# Fitting a helical minibinder to an RNA 2',3'-cyclic phosphodiesterase

A site that mixes aromatic rings with charged side chains poses a double problem: a partner must cover the nonpolar surface while compensating the polar groups it takes out of water. The RNA 2',3'-cyclic phosphodiesterase from Oscillospiraceae presents such a site, built from strands and loops, to an 84-residue minibinder. All structures and binding effects described here are computed, and none is measured.

Target sequence: MRLFLAIQLSPAVREALLTAQDALRRQGRGSFPPPENLHLTLAFLGEAEDPARARAALSEVSCRPFSLAVGGPPGHFGDLLWAGVRADPALEELAVSLQADLRSQGFCQEDRPWLPHITLVRRWRGEAPQVTVPHASMVVRQISLLRSDQIDGKRIYTELSHKSLR

Starting binder sequence: MSDLERLLRLFREMGTKEGRRFADEIEELVENRQYDKAMEYFKRALETYPFPPSLKKELEELYKVGYLGAMAAKIDAEIEGESQ

Backbone model:
């Protein structure tokens, strides 16, 4: 199983990102995640035969609900375009504490700066895009454990469990 | 213009064999999804090559920003099963 921890997006944020994706489709070509696959990754957990360790790691998450927002021009590196995320300082605090907790639980986590991002399109082919992500915000109320699978040529994320923030 | 495109342009505009080599190597590593190696190569170039001070300052700022983007791209590729 290819496992990762993520924040899944509210309908409002998802709609804003879809609007940006539609504008990008008119300006070029690439591989666009479907709306249900749009997410903010917190940590990649690697390959595992079963989710037991990952579920245990998720159960240890302790964080209050916090806000995040999208909006503005997309970021990019090479042929990857992404929506930037602005959030309460709690997001960075969660990411830092989560990486430390995961290392203590035996997961291979690199001690490197983390950039919150939501992938809009992969393998972008076109001129520099002139797109602005509409402003949208949400309250983050849970963290999800997801499995990434390739099924019939499609990338499918399956939620295995989640932890509600309080 | 992406930070990668700006970086490659700065190296190529040096007008030297070394600048062209830096740009070509980084571009190849990124095309092969070797984001860690690309940024490690860039860091090593910054540490070892005697860039003019104003150019070195620009390259150092691009390294900081580019490093974050490269790590984002690495995590994306890992989740998609493309970092083998």
């Amino acid at each position: 199983m290819r496992l990762f921890l993520a924040i899944q997006l509210s309908p409002a944020v998802r709609e804003a990102l879809l609007t940006a994706q539609d504008a990008l489709r008119r300006q070029g070509r690439g591989s666009f995640p479907p709306p249900e696959n749009l997410h903010l990754t917190l940590a990649f957990l690697g390959e595992a035969e079963d989710p037991a360790r990952a579920r245990a790691a998720l159960s240890e998450v302790s964080c209050r609900p916090f806000s995040l927002a999208v909006g503005g021009p997309p970021g990019h590196f090479g042929d990857l375009l992404w929506a930037g995320v602005r959030a309460d300082p709690a997001l960075e605090e969660l990411a830092v504490s989560l990486q430390a907790d995961l290392r203590s639980q035996g997961f291979c986590q690199e001690d490197r700066p983390w950039l919150p991002h939501i992938t809009l399109v992969r393998r972008w082919r076109g001129e520099a895009p002139q797109v602005t992500v509409p402003h949208a915000s949400m309250v983050v109320r849970q963290i999800s454990l997801l499995r990434s699978d390739q099924i019939d040529g499609k990338r499918i994320y399956t939620e295995l469990s989640h932890k509600s923030l309080r | 213009m992406s930070d990668l495109e700006r970086l490659l342009r700065l190296f190529r505009e040096m007008g030297t064999k070394e600048g062209r080599r830096f740009a070509d190597e980084i571009e190849e590593l990124v095309e092969n999804r070797q984001y860690d190696k690309a940024m490690e190569y860039f860091k090593r170039a910054l540490e070892t090559y005697p860039f003019p001070p104003s150019l070195k300052k620009e390259l150092e700022e691009l390294y900081k920003v580019g490093y974050l983007g490269a790590m984002a791209a690495k995590i994306d590729a890992e989740i998609e099963g493309e970092s083998q």

The binder's fourth helix supplies most of the interface. Every edit is in the binder, and each mutant is compared with the template, the best design up to that point.

## p.Ala70Leu + p.Glu80Ala

This pair is computed to be unfavorable. Glu80, at the end of helix 4, forms salt bridges with target Arg122 and Arg155 and a hydrogen bond with target Tyr157. Alanine keeps only a backbone hydrogen bond to Arg155. Earlier in the helix, Leu70 rests on target Phe77 as alanine does, but binder Val30 and Tyr35 leave that ring while Asp3 and Leu4 reach it. Either change could be responsible.

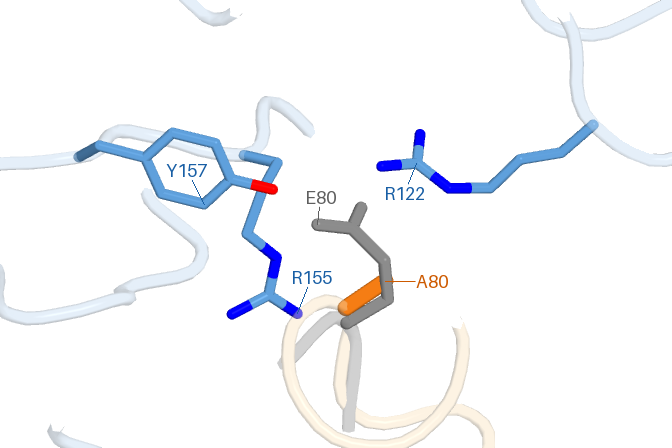
The p.Glu80Ala edit, with the old side chain gray, the new one orange, and target Arg122, Arg155 and Tyr157 blue. Only one of the repeated predictions is pictured each time, with dashes for its possible hydrogen bonds; only those that persist from model to model count as bonds in the text.

## p.Ile75His + p.Glu80Ser

The mutant ranks far lower than the template. Ile75, in helix 4, lies against target Thr41, whereas the more polar histidine finds no lasting partner. Ser80 still touches target Arg122 and keeps the backbone bond to Arg155, but lacks the salt bridges and the bond to Tyr157. Lost packing and lost polar contacts probably add together.

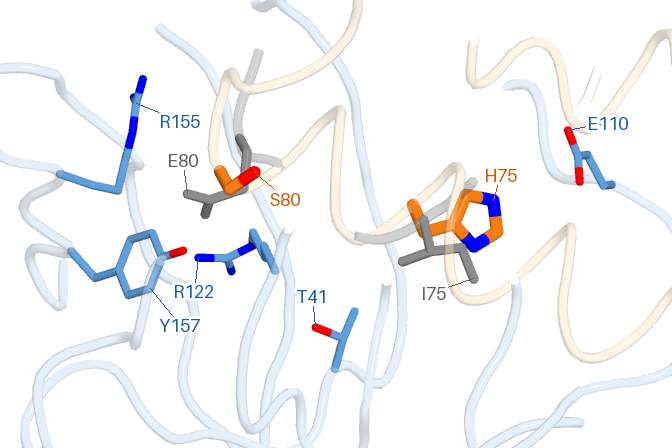
The p.Ile75His + p.Glu80Ser edits with target Thr41, Glu110, Arg122, Arg155 and Tyr157.

## p.Arg33Asp

Reversing this charge is predicted to be harmful. From a binder loop, Arg33 pairs with target Asp79 while lying near the like charge of target Arg123. Aspartate engages neither, and binder Ser2 and Val30 lose touch with target His76 and Phe77, respectively. The salt bridge appears to be worth more than relief from the repulsion.

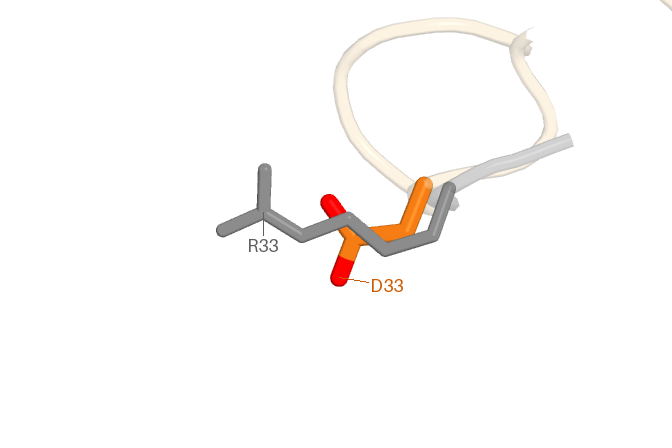
The p.Arg33Asp edit, with the old binder superposed on the new pose and no target residue near enough to draw.

## p.Asp76Glu + p.Gly81Ser

These edits are strongly disfavored by the calculation. In the template, Asp76 of helix 4 touches target Leu80, hydrogen-bonds to Thr119 and pairs with Arg122. Binder Gly81, just past the helix, only grazes target Arg2 and Arg155. The mutant cannot be placed reliably, so its contacts are unknown. Glutamate may overshoot a closely fitted polar site, or the loop may need glycine's flexibility.

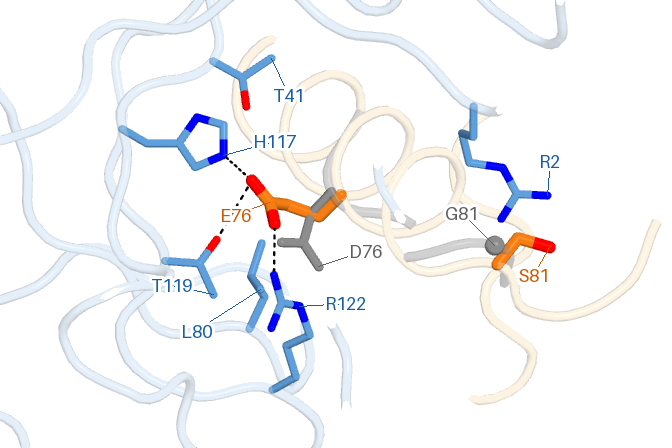
The p.Asp76Glu + p.Gly81Ser edits with target Arg2, Thr41, Leu80, His117, Thr119 and Arg122.

## p.Leu7Val + p.Glu80Gln

The combination is predicted to be beneficial and becomes the template. Gln80 gives up the salt bridges, yet still lies along target Arg122 and Arg155 and keeps the hydrogen bonds to Arg155 and Tyr157. This suggests that reach and hydrogen bonding matter more here than charge. Position 7, in helix 1, has no persistent target contact in either form, though binder Met39 now meets target Phe77. The gain cannot be assigned to one edit.

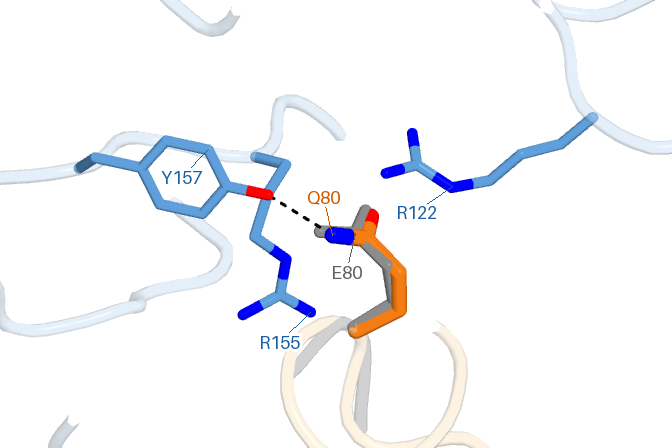
The p.Glu80Gln edit beside target Arg122, Arg155 and Tyr157.

## p.Met71Lys + p.Ala72Leu

This helix 4 mutant ranks lower. Lys71 preserves methionine's contact with target Arg112 and adds a salt bridge to Glu110. Leu72 spreads over target Trp82, Leu115 and His117, but lacks the backbone hydrogen bond that Ala72 makes to His117. Binder Val30 and Met39 also leave target Phe77. Leucine's bulk may hold the helix away, although its effect is not isolated.

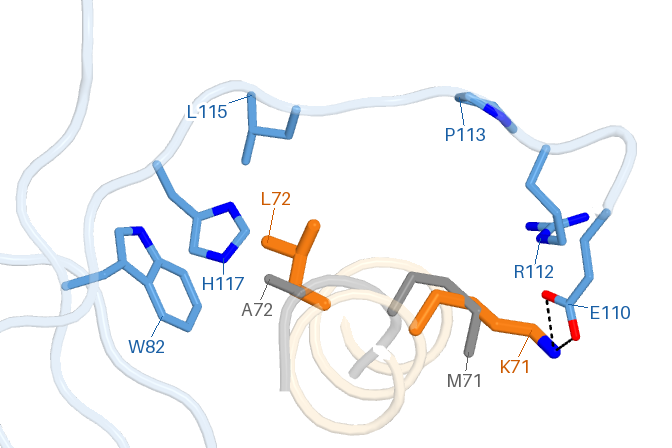
The p.Met71Lys + p.Ala72Leu edits among target Trp82, Glu110, Arg112, Pro113, Leu115 and His117.

## p.Ala70Val + p.Ala73Gly

Together these edits are predicted to be highly deleterious. Val70 stays on target Phe77, but Gly73 loses alanine's faint contact with that ring, and binder Val30 and Met39 withdraw from it too. Both β-branched valine and flexible glycine form helices less readily than alanine, so a less stable helix 4 is a plausible cause.

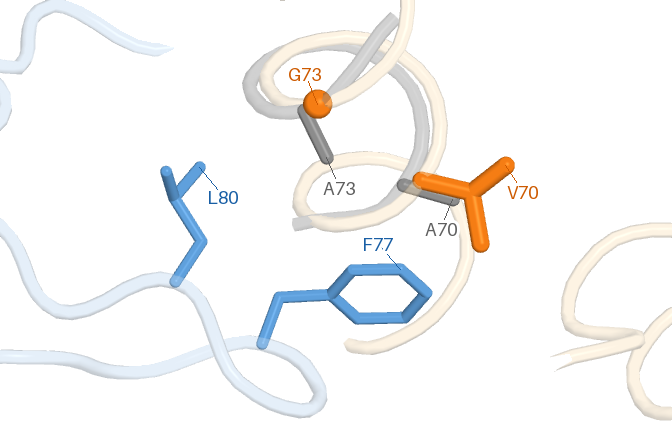
The p.Ala70Val + p.Ala73Gly edits with target Phe77 and Leu80.

## p.Gln80Arg

Arginine is disfavored by the calculation. It retains glutamine's packing and backbone bond, but loses the hydrogen bond to target Tyr157 and brings positive charge near target Arg122 and Arg123. Elsewhere, binder Arg33 loses its salt bridge and binder Ile79 parts from target Phe44. Repulsion and the missing hydrogen bond probably both contribute.

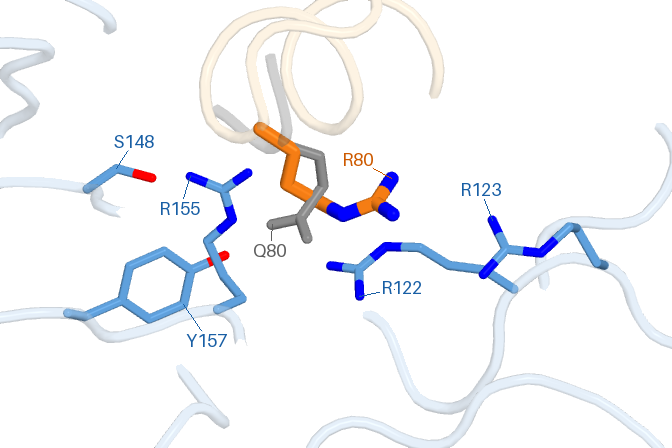
The p.Gln80Arg edit with target Arg122, Arg123, Ser148, Arg155 and Tyr157.

## p.Arg9Lys + p.Ser83Val

The mutant ranks higher, and both edits join the template. Neither position 9 in helix 1 nor position 83 in the tail holds a steady contact with the target, before or after. Binder Leu4 gains a contact with target Phe77, but the contacts offer no direct explanation.

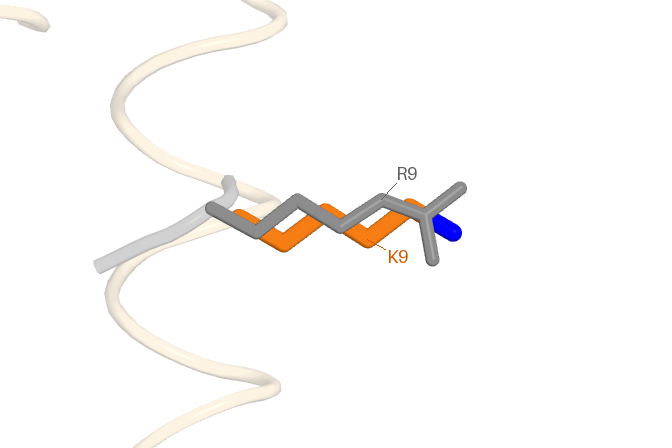
The p.Arg9Lys edit, with no target residue close enough to be shown.

## p.Gln80Lys

Lysine is computed to be very unfavorable. Like arginine, it keeps the packing against target Arg122 and Arg155 but forfeits the bond to Tyr157 and sets a positive charge beside Arg122. Binder Ile75 and Ile79 both lose target Phe44. The two basic substitutions suggest that a cation suits this arginine-lined spot poorly and disturbs nearby packing.

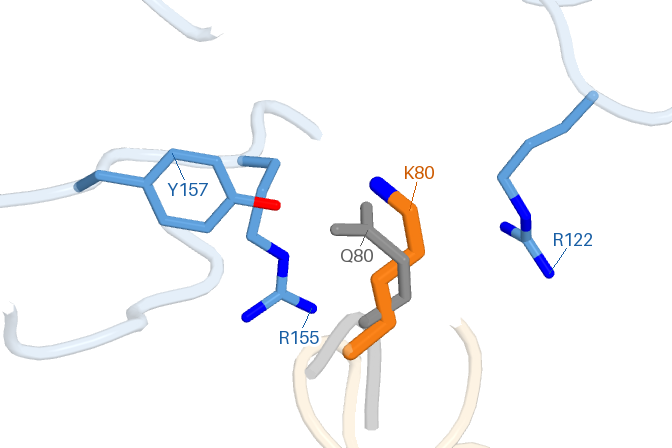
The p.Gln80Lys edit beside target Arg122, Arg155 and Tyr157.

## p.Gly66Val

This edit is predicted to be helpful and is carried forward. Valine, like glycine, only brushes target Phe77, but binder Ala73, two turns along helix 4, now settles against the ring. The benefit may be indirect, since replacing glycine can stiffen a helix and steady its binding face.

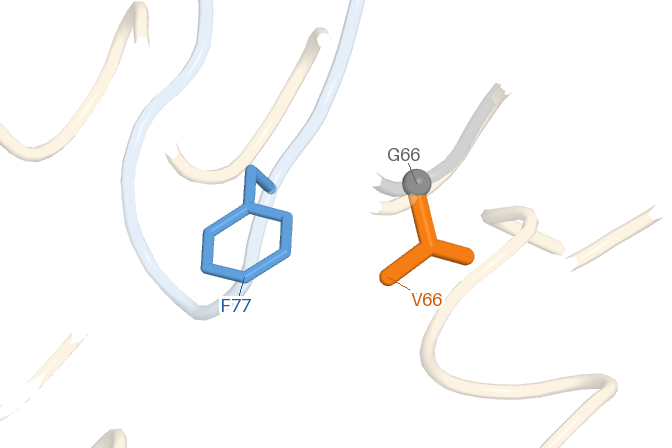
The p.Gly66Val edit near target Phe77.

## p.Leu4Asp + p.Met71Lys

The pair is predicted to be neutral, so the template stands. Asp4, in helix 1, keeps leucine's contact with target Phe77 and adds a hydrogen bond to the backbone of Gly78. Lys71 again pairs with target Glu110, but now its charge lies close to Arg112, which methionine simply rests against. Repulsion and the cost of shedding water may cancel the new bonds.

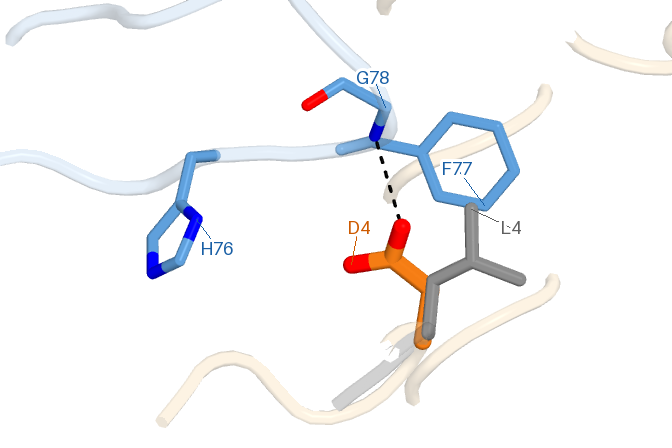
The p.Leu4Asp edit with target His76, Phe77 and Gly78.

## p.Arg33Ala + p.Gly81Leu

This mutant ranks much lower. Ala33 loses the salt bridge to target Asp79, as Asp33 does. Leu81 gains a backbone hydrogen bond to target Arg2, which glycine scarcely reaches. Both mutants that replace Gly81 fare very poorly, hinting that the helix exit needs glycine, but each carries a second edit that could explain the loss.

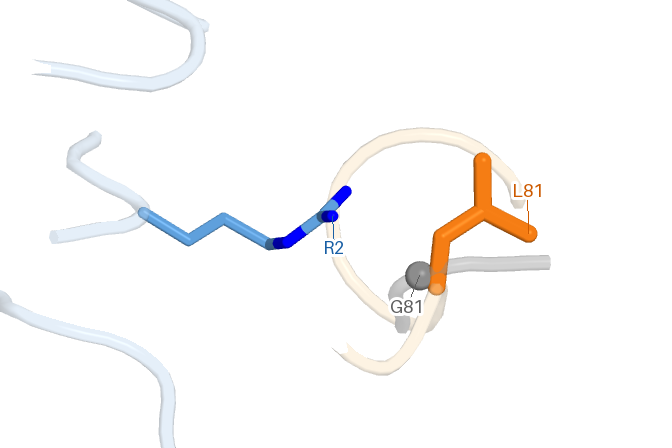
The p.Gly81Leu edit beside target Arg2.

## p.Val30Phe + p.Ile75Trp

The two aromatic substitutions are computed to be unfavorable together. Phe30, in helix 2, touches target Phe77 as valine does. Trp75 keeps isoleucine's contacts with target Thr41, Ala43 and Phe44 and extends to Leu42, Arg112 and Trp114, while binder Ala72 loses target Trp82. The large indole may cover more surface at the expense of the neighboring fit.

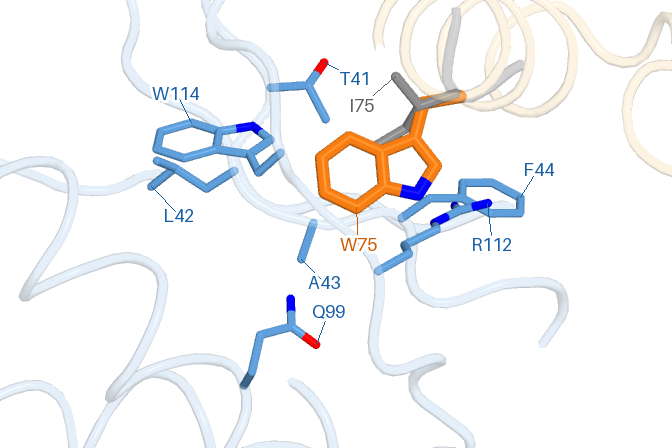
The p.Ile75Trp edit among target Thr41, Leu42, Ala43, Phe44, Gln99, Arg112 and Trp114.

## p.Ala70Gln

Glutamine here is predicted to be deleterious. It still meets target Phe77, and binder Val66 joins it, but binder Leu4 and Val30 lose the ring. Leucine, valine and glutamine at position 70 all coincide with loss of the Val30 contact, suggesting that alanine leaves room for the other helices to close around Phe77.

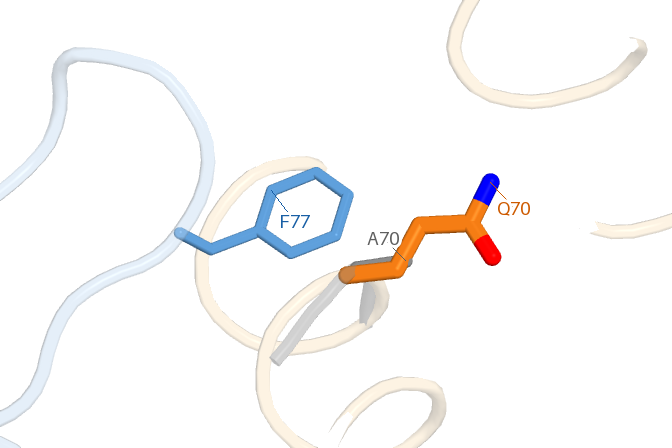
The p.Ala70Gln edit against target Phe77.

## The resulting design

The best design carries p.Leu7Val + p.Arg9Lys + p.Gly66Val + p.Glu80Gln + p.Ser83Val. It ranks far higher than the start, and its interface is predicted with confidence.

Final binder sequence: MSDLERVLKLFREMGTKEGRRFADEIEELVENRQYDKAMEYFKRALETYPFPPSLKKELEELYKVVYLGAMAAKIDAEIQGEVQ

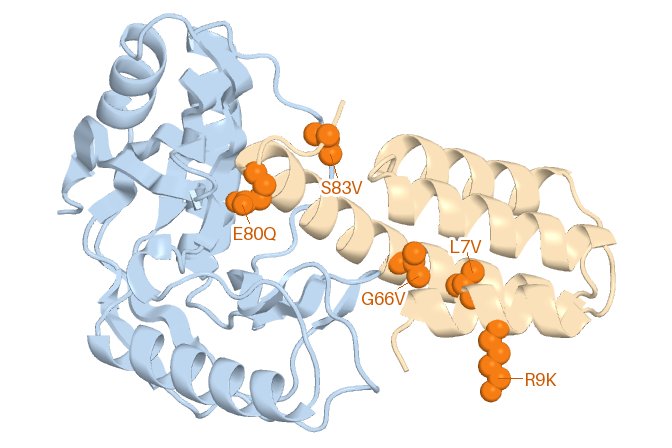
The whole final complex, with the target pale blue, the binder pale orange and the side chains that differ from the start as orange spheres.

## What this target wants from a binder

The predictions favor a steady fourth helix with a closely fitted nonpolar face. Binder Ile75 and Ile79 cover the target strand bearing Thr41 and Phe44, and small Ala72 makes a backbone hydrogen bond to target His117. Binder Ala70 and Ala73 surround target Phe77 together with Leu4, Val30 and Tyr35, and valine is preferred to glycine at position 66.

Among polar positions, the favored design keeps Arg33 for target Asp79, Asp76 for target Thr119 and Arg122, and Gln80 to lie along the target's arginines and hydrogen-bond to Tyr157.

Single edits argue against positive charge at binder position 80, aspartate at 33 and glutamine at 70. Paired edits caution, less conclusively, against bulk at 72, glycine at 73, aromatic rings at 75, a longer acid at 76, a short side chain at 80 and replacing Gly81. In these predictions, an added contact is seldom worth disturbing the existing fit.